# Substitutions in an antibody Fv designed against ThiS

The starting design is an antibody Fv modelled against the sulfur carrier protein ThiS from Micrococcales. Every structure and every effect on binding described here comes from computational prediction, not from measurement. Residues are numbered sequentially along each chain.

Target sequence: MTDREHPPTIVLNGEHHELPGATSALDLIADVTGRELQTDGTPADGGRLGIALAVDGEVIRRGAWSGFALADGHTVDIVTAVQGG

Starting design: VH: EVQLVQSGAEVKKPGASVKVSCKASGYTSHFQNMHWVRQAPGQGLEWIGYISPQTGSTTYRRKFQGRVTMTADTSTSTVYMELSSLRSEDTAVYYCARSNYLIFYFRYWGQGTLVTVSS VL: DVQVTQSPSSLSASVGDRVTITCRSSQSIDDFFGGYDLSWYLHKPGKAPQLLIYEVSLRASGVPDRFSGSGSGTDFTLTISSLQPEDFATYYCQQSYNSIVTFGQGTKVEIK

In silico complex, binder last:
């Protein structure tokens, strides 16, 4: 009999979101941007991707996204395209 | 394949409200926003605002603040836009359009709903 | 809000012509992390708008390679390298800097 656990839930940019099952940081970034990403976190579509990712306050570098499993209770901050002042 | 199907054309009198629905089918992304864009006769495309259906969060263009309300029913994959205090200038085709959560480009559009406001 | 202004407002061209439409934003919309939220759409009467180009230069799926986009900062260009009969339409650029969307006023492309 399977456990009756709810789906994993993260806080993404201050809002609660249920994850669609086992989700890496790479999977999340691809989903929220609509970009096809290679395993090293670079876009396969030939453009640029202006994303920095932090999980529980720790920056996760682009090369590590594919190996970083998101878990219930993670606080995820994604910083997108804002011109620096 | 994602499809967005909107409710049918509406004819309204000035001062009334209209509520347009947009039902999504064929899922391609878990995180997304639903936007509303209108085009009045002889005019260009005008963005109204969006809703994040998963969270209920909304952002409206200032011009529409106070007259527009967007809601979502996730159980039916349907988003609604209600525009109140209608005027003849609100006569337009209203489109829903879907973007990803963080990057706003609109690959998927509804077929449009003509709203006519006339006395 | 960032405004975008298209030029020209309309043009007439023949099948096979190279067509260039420009879009200028009221301020820079590029970011240092990549990705400019600048897109181009084709719109014909009675139909929903169709995405052509996103992120300045990326063609949407199914869009012919005669369509290309370029630009940075405040100046962006849509180019149709060889105009086809089905390319009669009004074209719109669109930006979404800081999650506020604005469209250009449109460029109507008519065949001679």
């Amino acid at each position: 009999m399977t456990d009756r656990e709810h789906p994993p839930t993260i806080v993404l940019n201050g809002e609660h979101h249920e994850l669609p099952g086992a989700t890496s940081a790479l999977d999340l970034i691809a989903d929220v941007t609509g970009r096809e990403l290679q395993t090293d976190g670079t876009p396969a579509d030939g453009g640029r991707l202006g994303i920095a990712l932090a999980v529980d306050g720790e920056v996760i570098r682009r090369g590590a996204w594919s190996g970083f499993a998101l878990a219930d209770g993670h606080t995820v901050d994604i910083v997108t395209a804002v011109q620096g002042g | 394949e994602v499809q967005l199907v909107q409710s049918g054309a509406e004819v309204k009198k000035p001062g009334a409200s209209v509520k347009v629905s947009c039902k999504a089918s064929g899922y391609t992304s878990h995180f997304q926003n639903m936007h509303w864009v209108r085009q009045a006769p002889g005019q260009g495309l005008e963005w109204i605002g969006y809703i994040s259906p998963q969270t209920g969060s909304t952002t409206y263009r200032r011009k529409f603040q106070g007259r527009v309300t967007m809601t979502a029913d996730t159980s039916t994959s349907t988003v609604y836009m209600e525009l109140s205090s209608l005027r003849s200038e609100d006569t337009a085709v209203y489109y829903c359009a879907r973007s990803n959560y963080l990057i706003f480009y609109f690959r998927y559009w509804g077929q449009g709903t003509l709203v006519t406001v006339s006395s | 809000d960032v405004q975008v202004t298209q030029s020209p407002s309309s043009l007439s061209a023949s099948v096979g012509d190279r067509v260039t439409i420009t879009c200028r934003s009221s301020q820079s919309i590029d970011d240092f992390f990549g990705g400019y939220d600048l897109s181009w759409y084709l719109h014909k009467p009675g139909k929903a708008p169709q995405l052509l180009i996103y992120e300045v230069s990326l063609r949407a799926s199914g869009v012919p390679d005669r369509f290309s986009g370029s630009g940075s900062g405040t100046d962006f260009t849509l180019t149709i390298s060889s105009l086809q009969p089905e390319d009669f339409a009004t074209y719109y650029c669109q930006q979404s800097y800081n999650s506020i969307v604005t469209f250009g006023q449109g460029t109507k492309v008519e065949i001679k």

The heavy chain makes most of the contacts. Heavy-chain Phe31 lies against target strand residue His17 and helix residues Leu28, Asp31 and Val32. In CDR-H3, heavy-chain Tyr101 and Leu102 form main-chain hydrogen bonds with target Val32. The light chain meets the target near Gly47 and Ala81.

## Heavy-chain His30 to Phe and light-chain Asp30 to Thr

Heavy-chain His30 rests on target Pro20 and hydrogen-bonds to the Glu18 backbone, while light-chain Asp30 grazes target Gln83. In the mutant with Phe and Thr, predicted binding is about as strong as in the starting design, which remains the parent sequence. The phenyl ring cannot form that hydrogen bond, but its contact with target Pro20 and Asp31 may compensate.

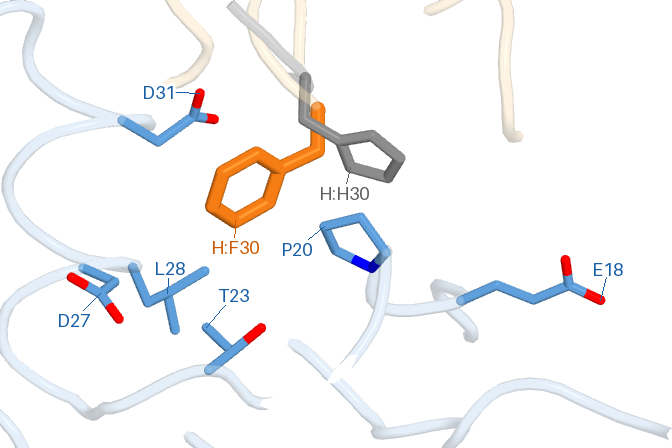
Heavy-chain His30 to Phe near target Glu18, Pro20 and Asp31, with the old side chain gray, the new one orange and target residues blue. The close-ups each come from a single predicted structure, whose polar contacts are dashed; only those that persist from model to model count as bonds in the text.

## Light-chain Phe32 to Leu

Light-chain Phe32 has no persistent target contact. Substituting Leu is expected to leave binding much as it is, and the parent sequence stays. The leucine only brushes target Ala81 and Val82, which suggests a peripheral position.

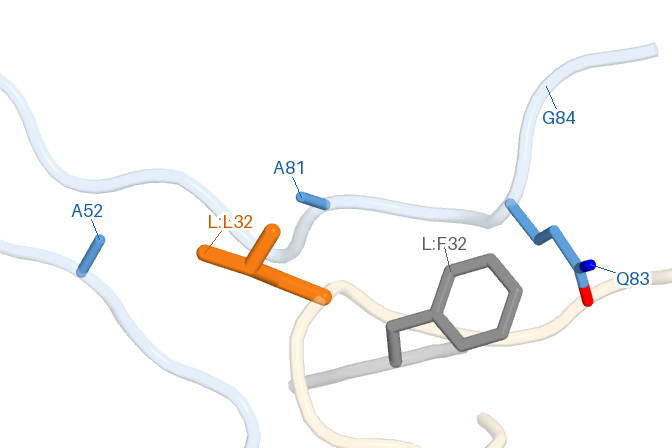
Light-chain Phe32 to Leu near target Ala81 and Gln83.

## Heavy-chain His30 to Tyr and light-chain Asp30 to Ser

Tyr replaces the histidine beside target Glu18 and Pro20, and Ser replaces the aspartate near target Gln83. As modelled, the pair probably leaves the antibody binding about as tightly, and it is not retained. The serine has no lasting contact, while the tyrosine lies against target Glu18 and Pro20, apparently trading a hydrogen bond for packing.

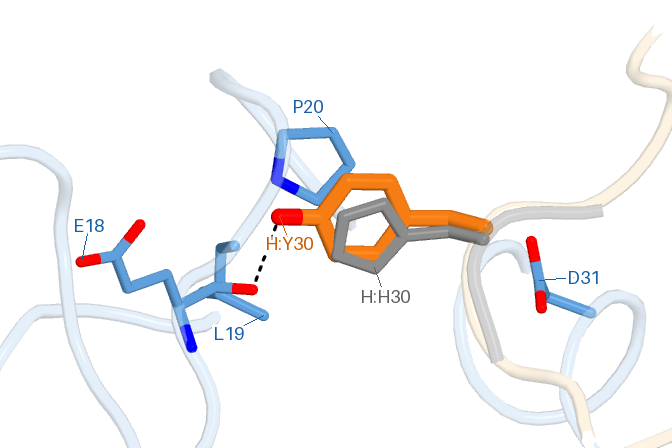
Heavy-chain His30 to Tyr with target Glu18, Leu19, Pro20 and Asp31.

## Heavy-chain Tyr101 to Leu and light-chain Tyr97 to Arg

Heavy-chain Tyr101 touches target Leu12, His17 and Val32 and hydrogen-bonds to Glu15; light-chain Tyr97 skims target Gln83. With Leu and Arg in their places, computed binding roughly matches that of the parent sequence, which is kept. The leucine retains target His17 and Val32 but not the hydrogen bonds, and the arginine finds no stable partner. New contacts from light-chain Phe32 and Phe33 may offset the loss.

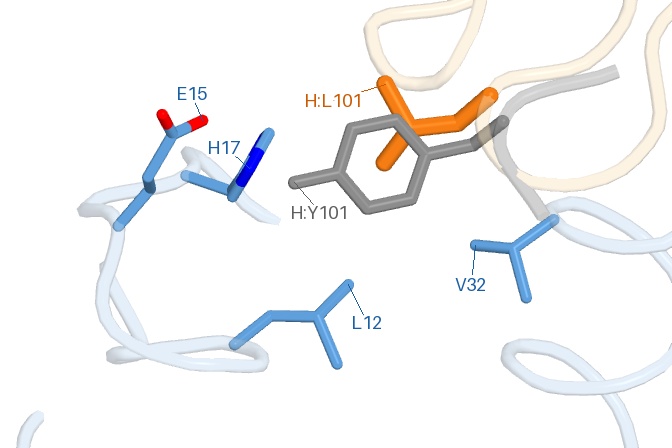
Heavy-chain Tyr101 to Leu with target Leu12, Glu15, His17 and Val32.

## Light-chain Asp31 to Tyr and Leu58 to Asp

Light-chain Asp31 contacts target Ala81, and light-chain Leu58 contacts target Gly47. Substituting Tyr and Asp is expected to weaken binding, so neither is kept. The mutant cannot be placed reliably on the target, leaving it unclear whether added bulk or relocated charge is responsible.

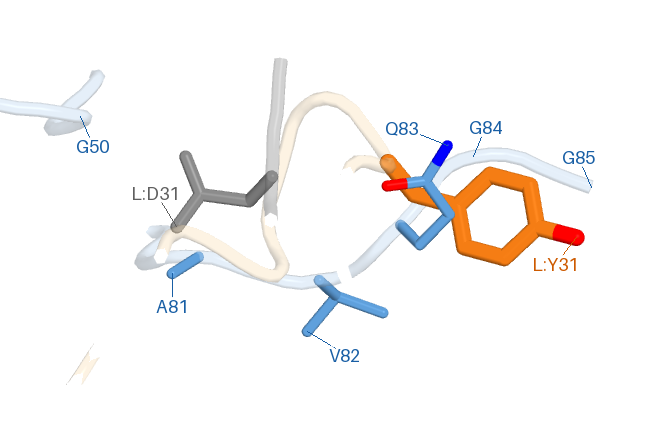
Light-chain Asp31 to Tyr, overlaid on the parent pose, near target Ala81, Val82 and Gln83.

## Heavy-chain Ser52 to Glu

Heavy-chain Ser52, in CDR-H2, makes no consistent target contact. Glu here is predicted to leave the antibody binding more tightly, and this mutant becomes the parent sequence. The longer side chain reaches target His17, lying against it and forming a hydrogen bond, while light-chain Phe33 gains contact with target Ala81. These gains seem to outweigh the nearby negative charge of target Glu15 and the loss of its hydrogen bond to heavy-chain Tyr101.

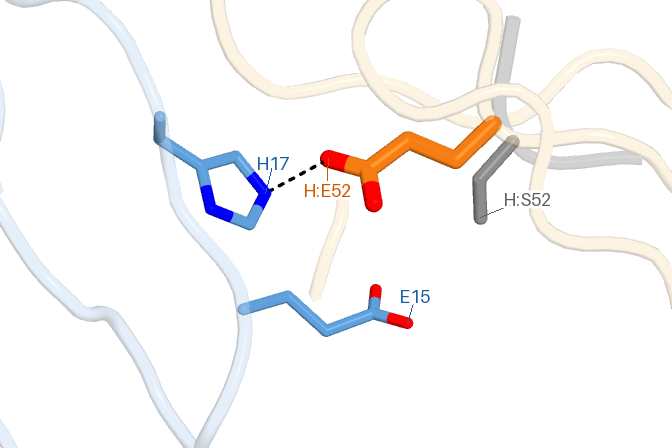
Heavy-chain Ser52 to Glu with target Glu15 and His17.

## Heavy-chain Glu52 to Tyr

Tyr now replaces the glutamate that engages target His17. In this mutant, predicted binding is weaker than in the parent sequence, so Glu stays. Tyrosine keeps both the packing and the hydrogen bond, but heavy-chain Thr55 loses target His17 and heavy-chain Ser57 loses target Glu15. The large ring may displace its loop neighbours.

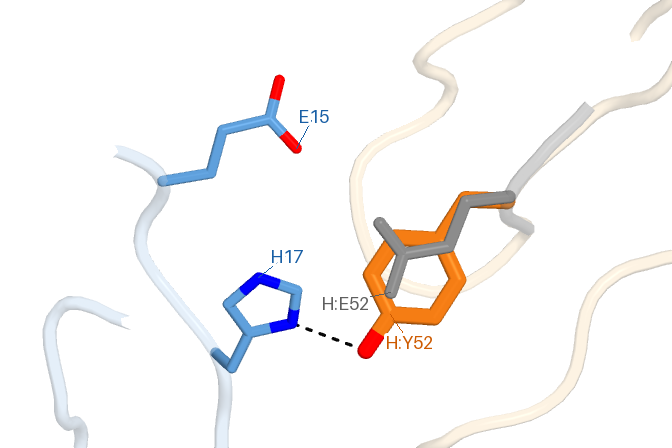
Heavy-chain Glu52 to Tyr with target Glu15 and His17.

## Light-chain Gly34 to Trp

Light-chain Gly34, in CDR-L1, just reaches target Arg48. Trp is expected to weaken binding and is discarded. Although the indole meets target Leu49 and Gly50, heavy-chain Ser57 and light-chain Phe33 lose contacts, suggesting that its bulk shifts the wider interface.

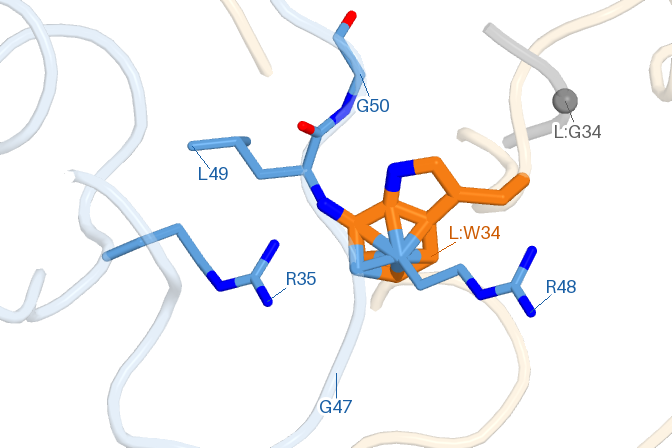
Light-chain Gly34 to Trp near target Arg48, Leu49 and Gly50.

## Heavy-chain Glu52 to Tyr and Ile103 to Phe

Heavy-chain Glu52 engages target His17, and heavy-chain Ile103 rests on target Thr33. In the prediction, Tyr and Phe together leave the antibody binding less tightly, and the parent sequence stands. The phenylalanine extends to target Leu49 and Ile51, but CDR-H3 hydrogen bonds rearrange and heavy-chain Thr55 again loses target His17. Since the tyrosine is unfavorable alone, the phenylalanine's own effect is uncertain.

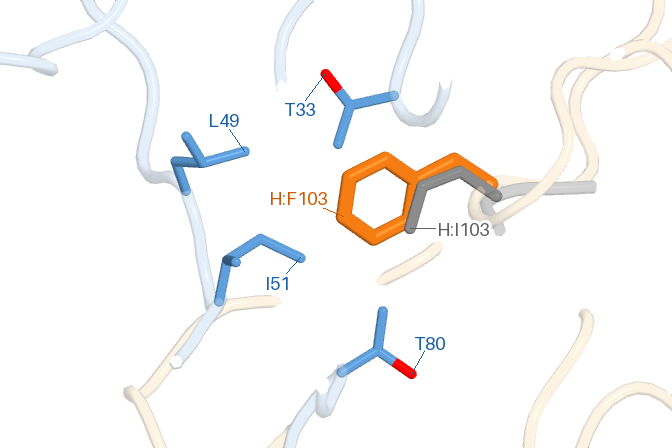
Heavy-chain Ile103 to Phe with target Thr33, Leu49 and Ile51.

## Heavy-chain Phe31 to Gly, light-chain Asp31 to Ser and Gly34 to Asn

Heavy-chain Phe31 now sits among target Leu12, His17, Leu19, Leu28, Asp31 and Val32. Light-chain Asp31 only grazes target Thr80 and Ala81, as light-chain Gly34 does target Arg48. In the triple mutant, computed binding is far weaker than in the parent sequence, which is retained. No dependable pose emerges. Removing the ring from a largely hydrophobic patch is a plausible cause, though this mutant does not isolate it.

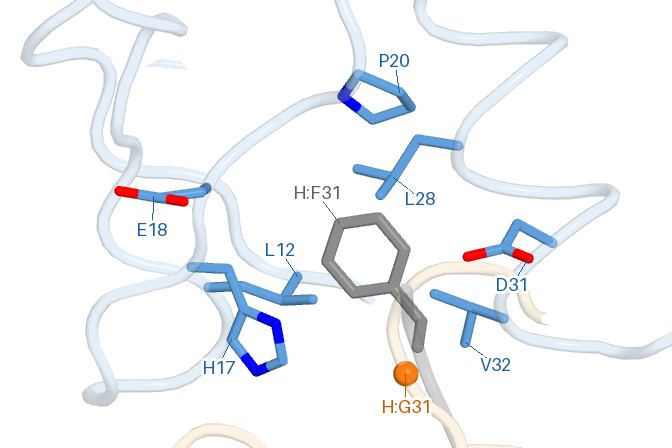
Heavy-chain Phe31 to Gly with target Leu12, His17, Leu28 and Val32.

## Heavy-chain His30 to Tyr and light-chain Tyr97 to Leu

In the current parent sequence, heavy-chain His30 touches only target Pro20, and light-chain Tyr97 has no regular partner. Substituting Tyr and Leu is expected to leave binding essentially as is, and neither is adopted. The new tyrosine adds contact with target Leu19, apparently too little to matter, while the leucine stays unengaged.

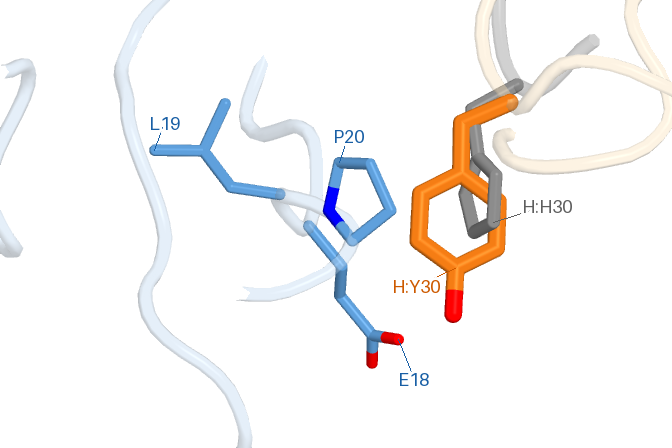
Heavy-chain His30 to Tyr with target Glu18, Leu19 and Pro20.

## Heavy-chain Phe31 to Leu

Here the only residue replaced is heavy-chain Phe31, which spans the target surface from His17 to Val32. Leu is predicted to leave the antibody binding far less tightly and is rejected. The mutant has no reliable pose to inspect, but the result suggests that hydrophobicity alone is insufficient: the patch seems to need the ring's size and flat face.

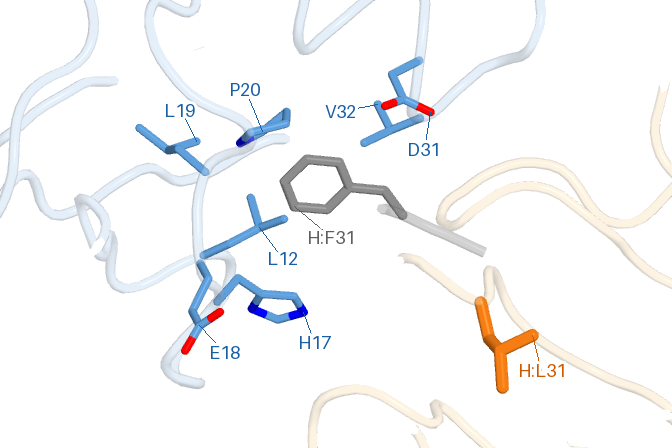
Heavy-chain Phe31 to Leu, overlaid on the parent pose, with target Leu12, His17, Leu19 and Val32.

## Heavy-chain Gln54 to Leu

Heavy-chain Gln54 touches target His17 and hydrogen-bonds to the Glu18 backbone. In the Leu mutant, modelled binding is about as strong as in the parent sequence, which stays. The leucine disengages, but heavy-chain His30 takes over the bond to target Glu18. This exchange, with others around target Asp31, may balance the loss.

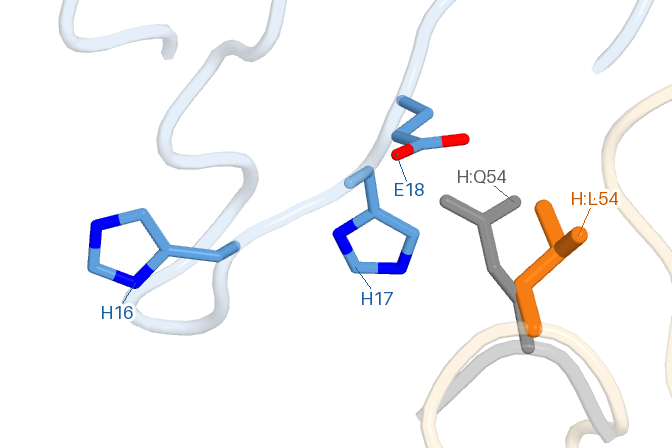
Heavy-chain Gln54 to Leu near target His16, His17 and Glu18.

## Heavy-chain His30 to Tyr and Tyr105 to Arg

Heavy-chain His30 rests on target Pro20, while heavy-chain Tyr105 hydrogen-bonds to the backbone of target Thr33 and Gly34. Substituting Tyr and Arg is expected to improve binding, and both enter the parent sequence. The new tyrosine covers target Glu18, Leu19 and Pro20, and its backbone bonds to target Asp31. The arginine only skims target Thr33 to Arg35, while light-chain Tyr54 gains a hydrogen bond to target Asp45. Earlier mutants carrying heavy-chain Tyr30 are neutral, so the gain may depend on the arginine or on the combination.

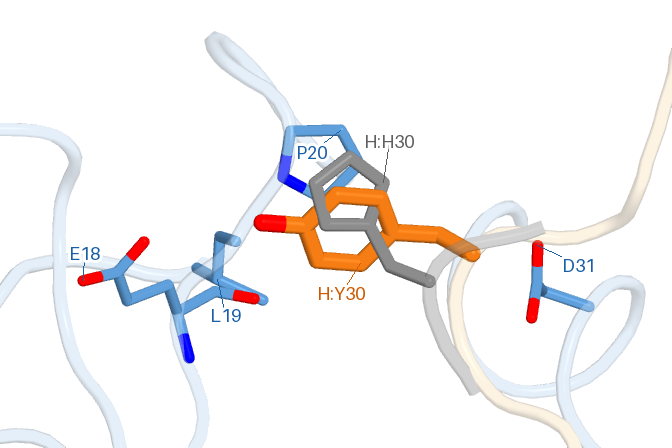
Heavy-chain His30 to Tyr beside target Glu18, Leu19, Pro20 and Asp31.

## Heavy-chain Arg107 to Gln, light-chain Phe32 to Leu and Gly35 to Ser

Heavy-chain Arg107 has no sustained target contact; light-chain Phe32 brushes target Thr80 and Ala81, and light-chain Gly35 brushes target Arg48. As modelled, the three substitutions probably leave the antibody binding more tightly, and all are carried forward. None of the new residues touches the target consistently, so the contacts do not explain the gain.

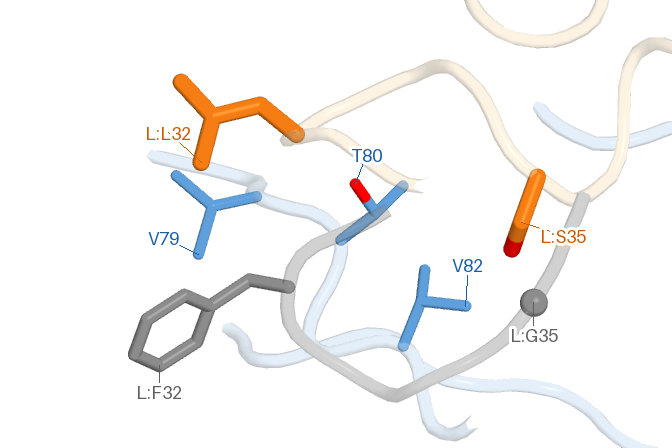
Light-chain Phe32 to Leu and Gly35 to Ser, with the previous antibody overlaid on the new pose, near target Val79, Thr80 and Val82.

## Heavy-chain Leu102 to Phe and Arg105 to Tyr

Heavy-chain Leu102 lies against target Val32 and pairs with its backbone, while heavy-chain Arg105 now hydrogen-bonds to the backbone of target Gly34. In the mutant with Phe and Tyr, predicted binding is far weaker than in the parent sequence, which is kept. The pose is unresolved. Because earlier designs accommodate heavy-chain Tyr105, crowding by the phenylalanine is the likelier cause, although it is not tested alone.

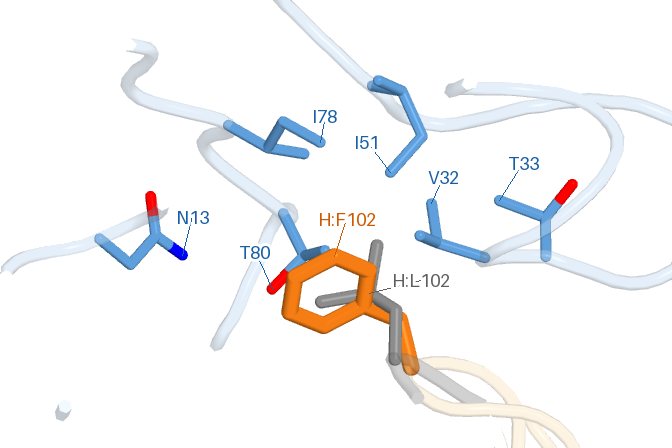
Heavy-chain Leu102 to Phe with target Val32, Thr33, Ile51 and Ile78.

## The resulting design

The best design carries heavy-chain Tyr30, Glu52, Arg105 and Gln107 with light-chain Leu32 and Ser35. It is predicted to bind far better than the starting design, through a confidently modelled interface.

Final sequence: VH: EVQLVQSGAEVKKPGASVKVSCKASGYTSYFQNMHWVRQAPGQGLEWIGYIEPQTGSTTYRRKFQGRVTMTADTSTSTVYMELSSLRSEDTAVYYCARSNYLIFRFQYWGQGTLVTVSS VL: DVQVTQSPSSLSASVGDRVTITCRSSQSIDDLFGSYDLSWYLHKPGKAPQLLIYEVSLRASGVPDRFSGSGSGTDFTLTISSLQPEDFATYYCQQSYNSIVTFGQGTKVEIK

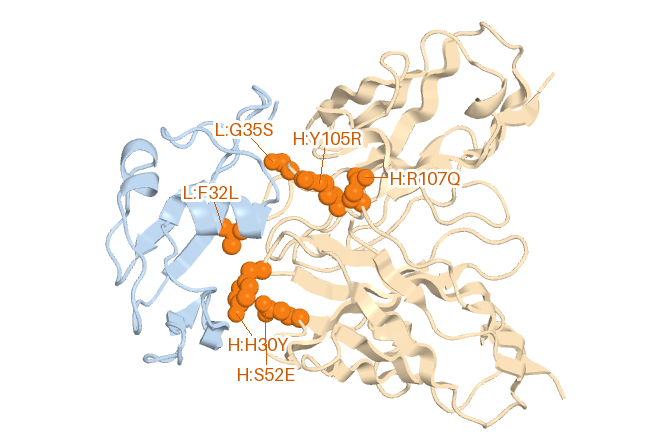
The final complex, with the target pale blue, the antibody pale orange and side chains that differ from the start as orange spheres.

The predictions favor a heavy-chain grip on the target's helix and the strand around His17. They call for Phe at heavy-chain position 31, with a neighbouring ring at position 30 over target Pro20. At heavy-chain position 52, Glu suits target His17 better than the shorter Ser or the bulkier Tyr. In CDR-H3, hydrophobic side chains at heavy-chain positions 101 to 103 cover target Val32 and Thr33, flanked by heavy-chain Asn100 and Arg105, which hydrogen-bond to the target backbone. Light-chain Glu55 adds a salt bridge to target Arg35.

The predictions disfavor shrinking heavy-chain Phe31, placing Trp at light-chain position 34 and, less certainly, enlarging heavy-chain Leu102. They also disfavor the pairing of light-chain Tyr31 and Asp58. Added bulk appears unhelpful when its new contacts come at the expense of those already in place.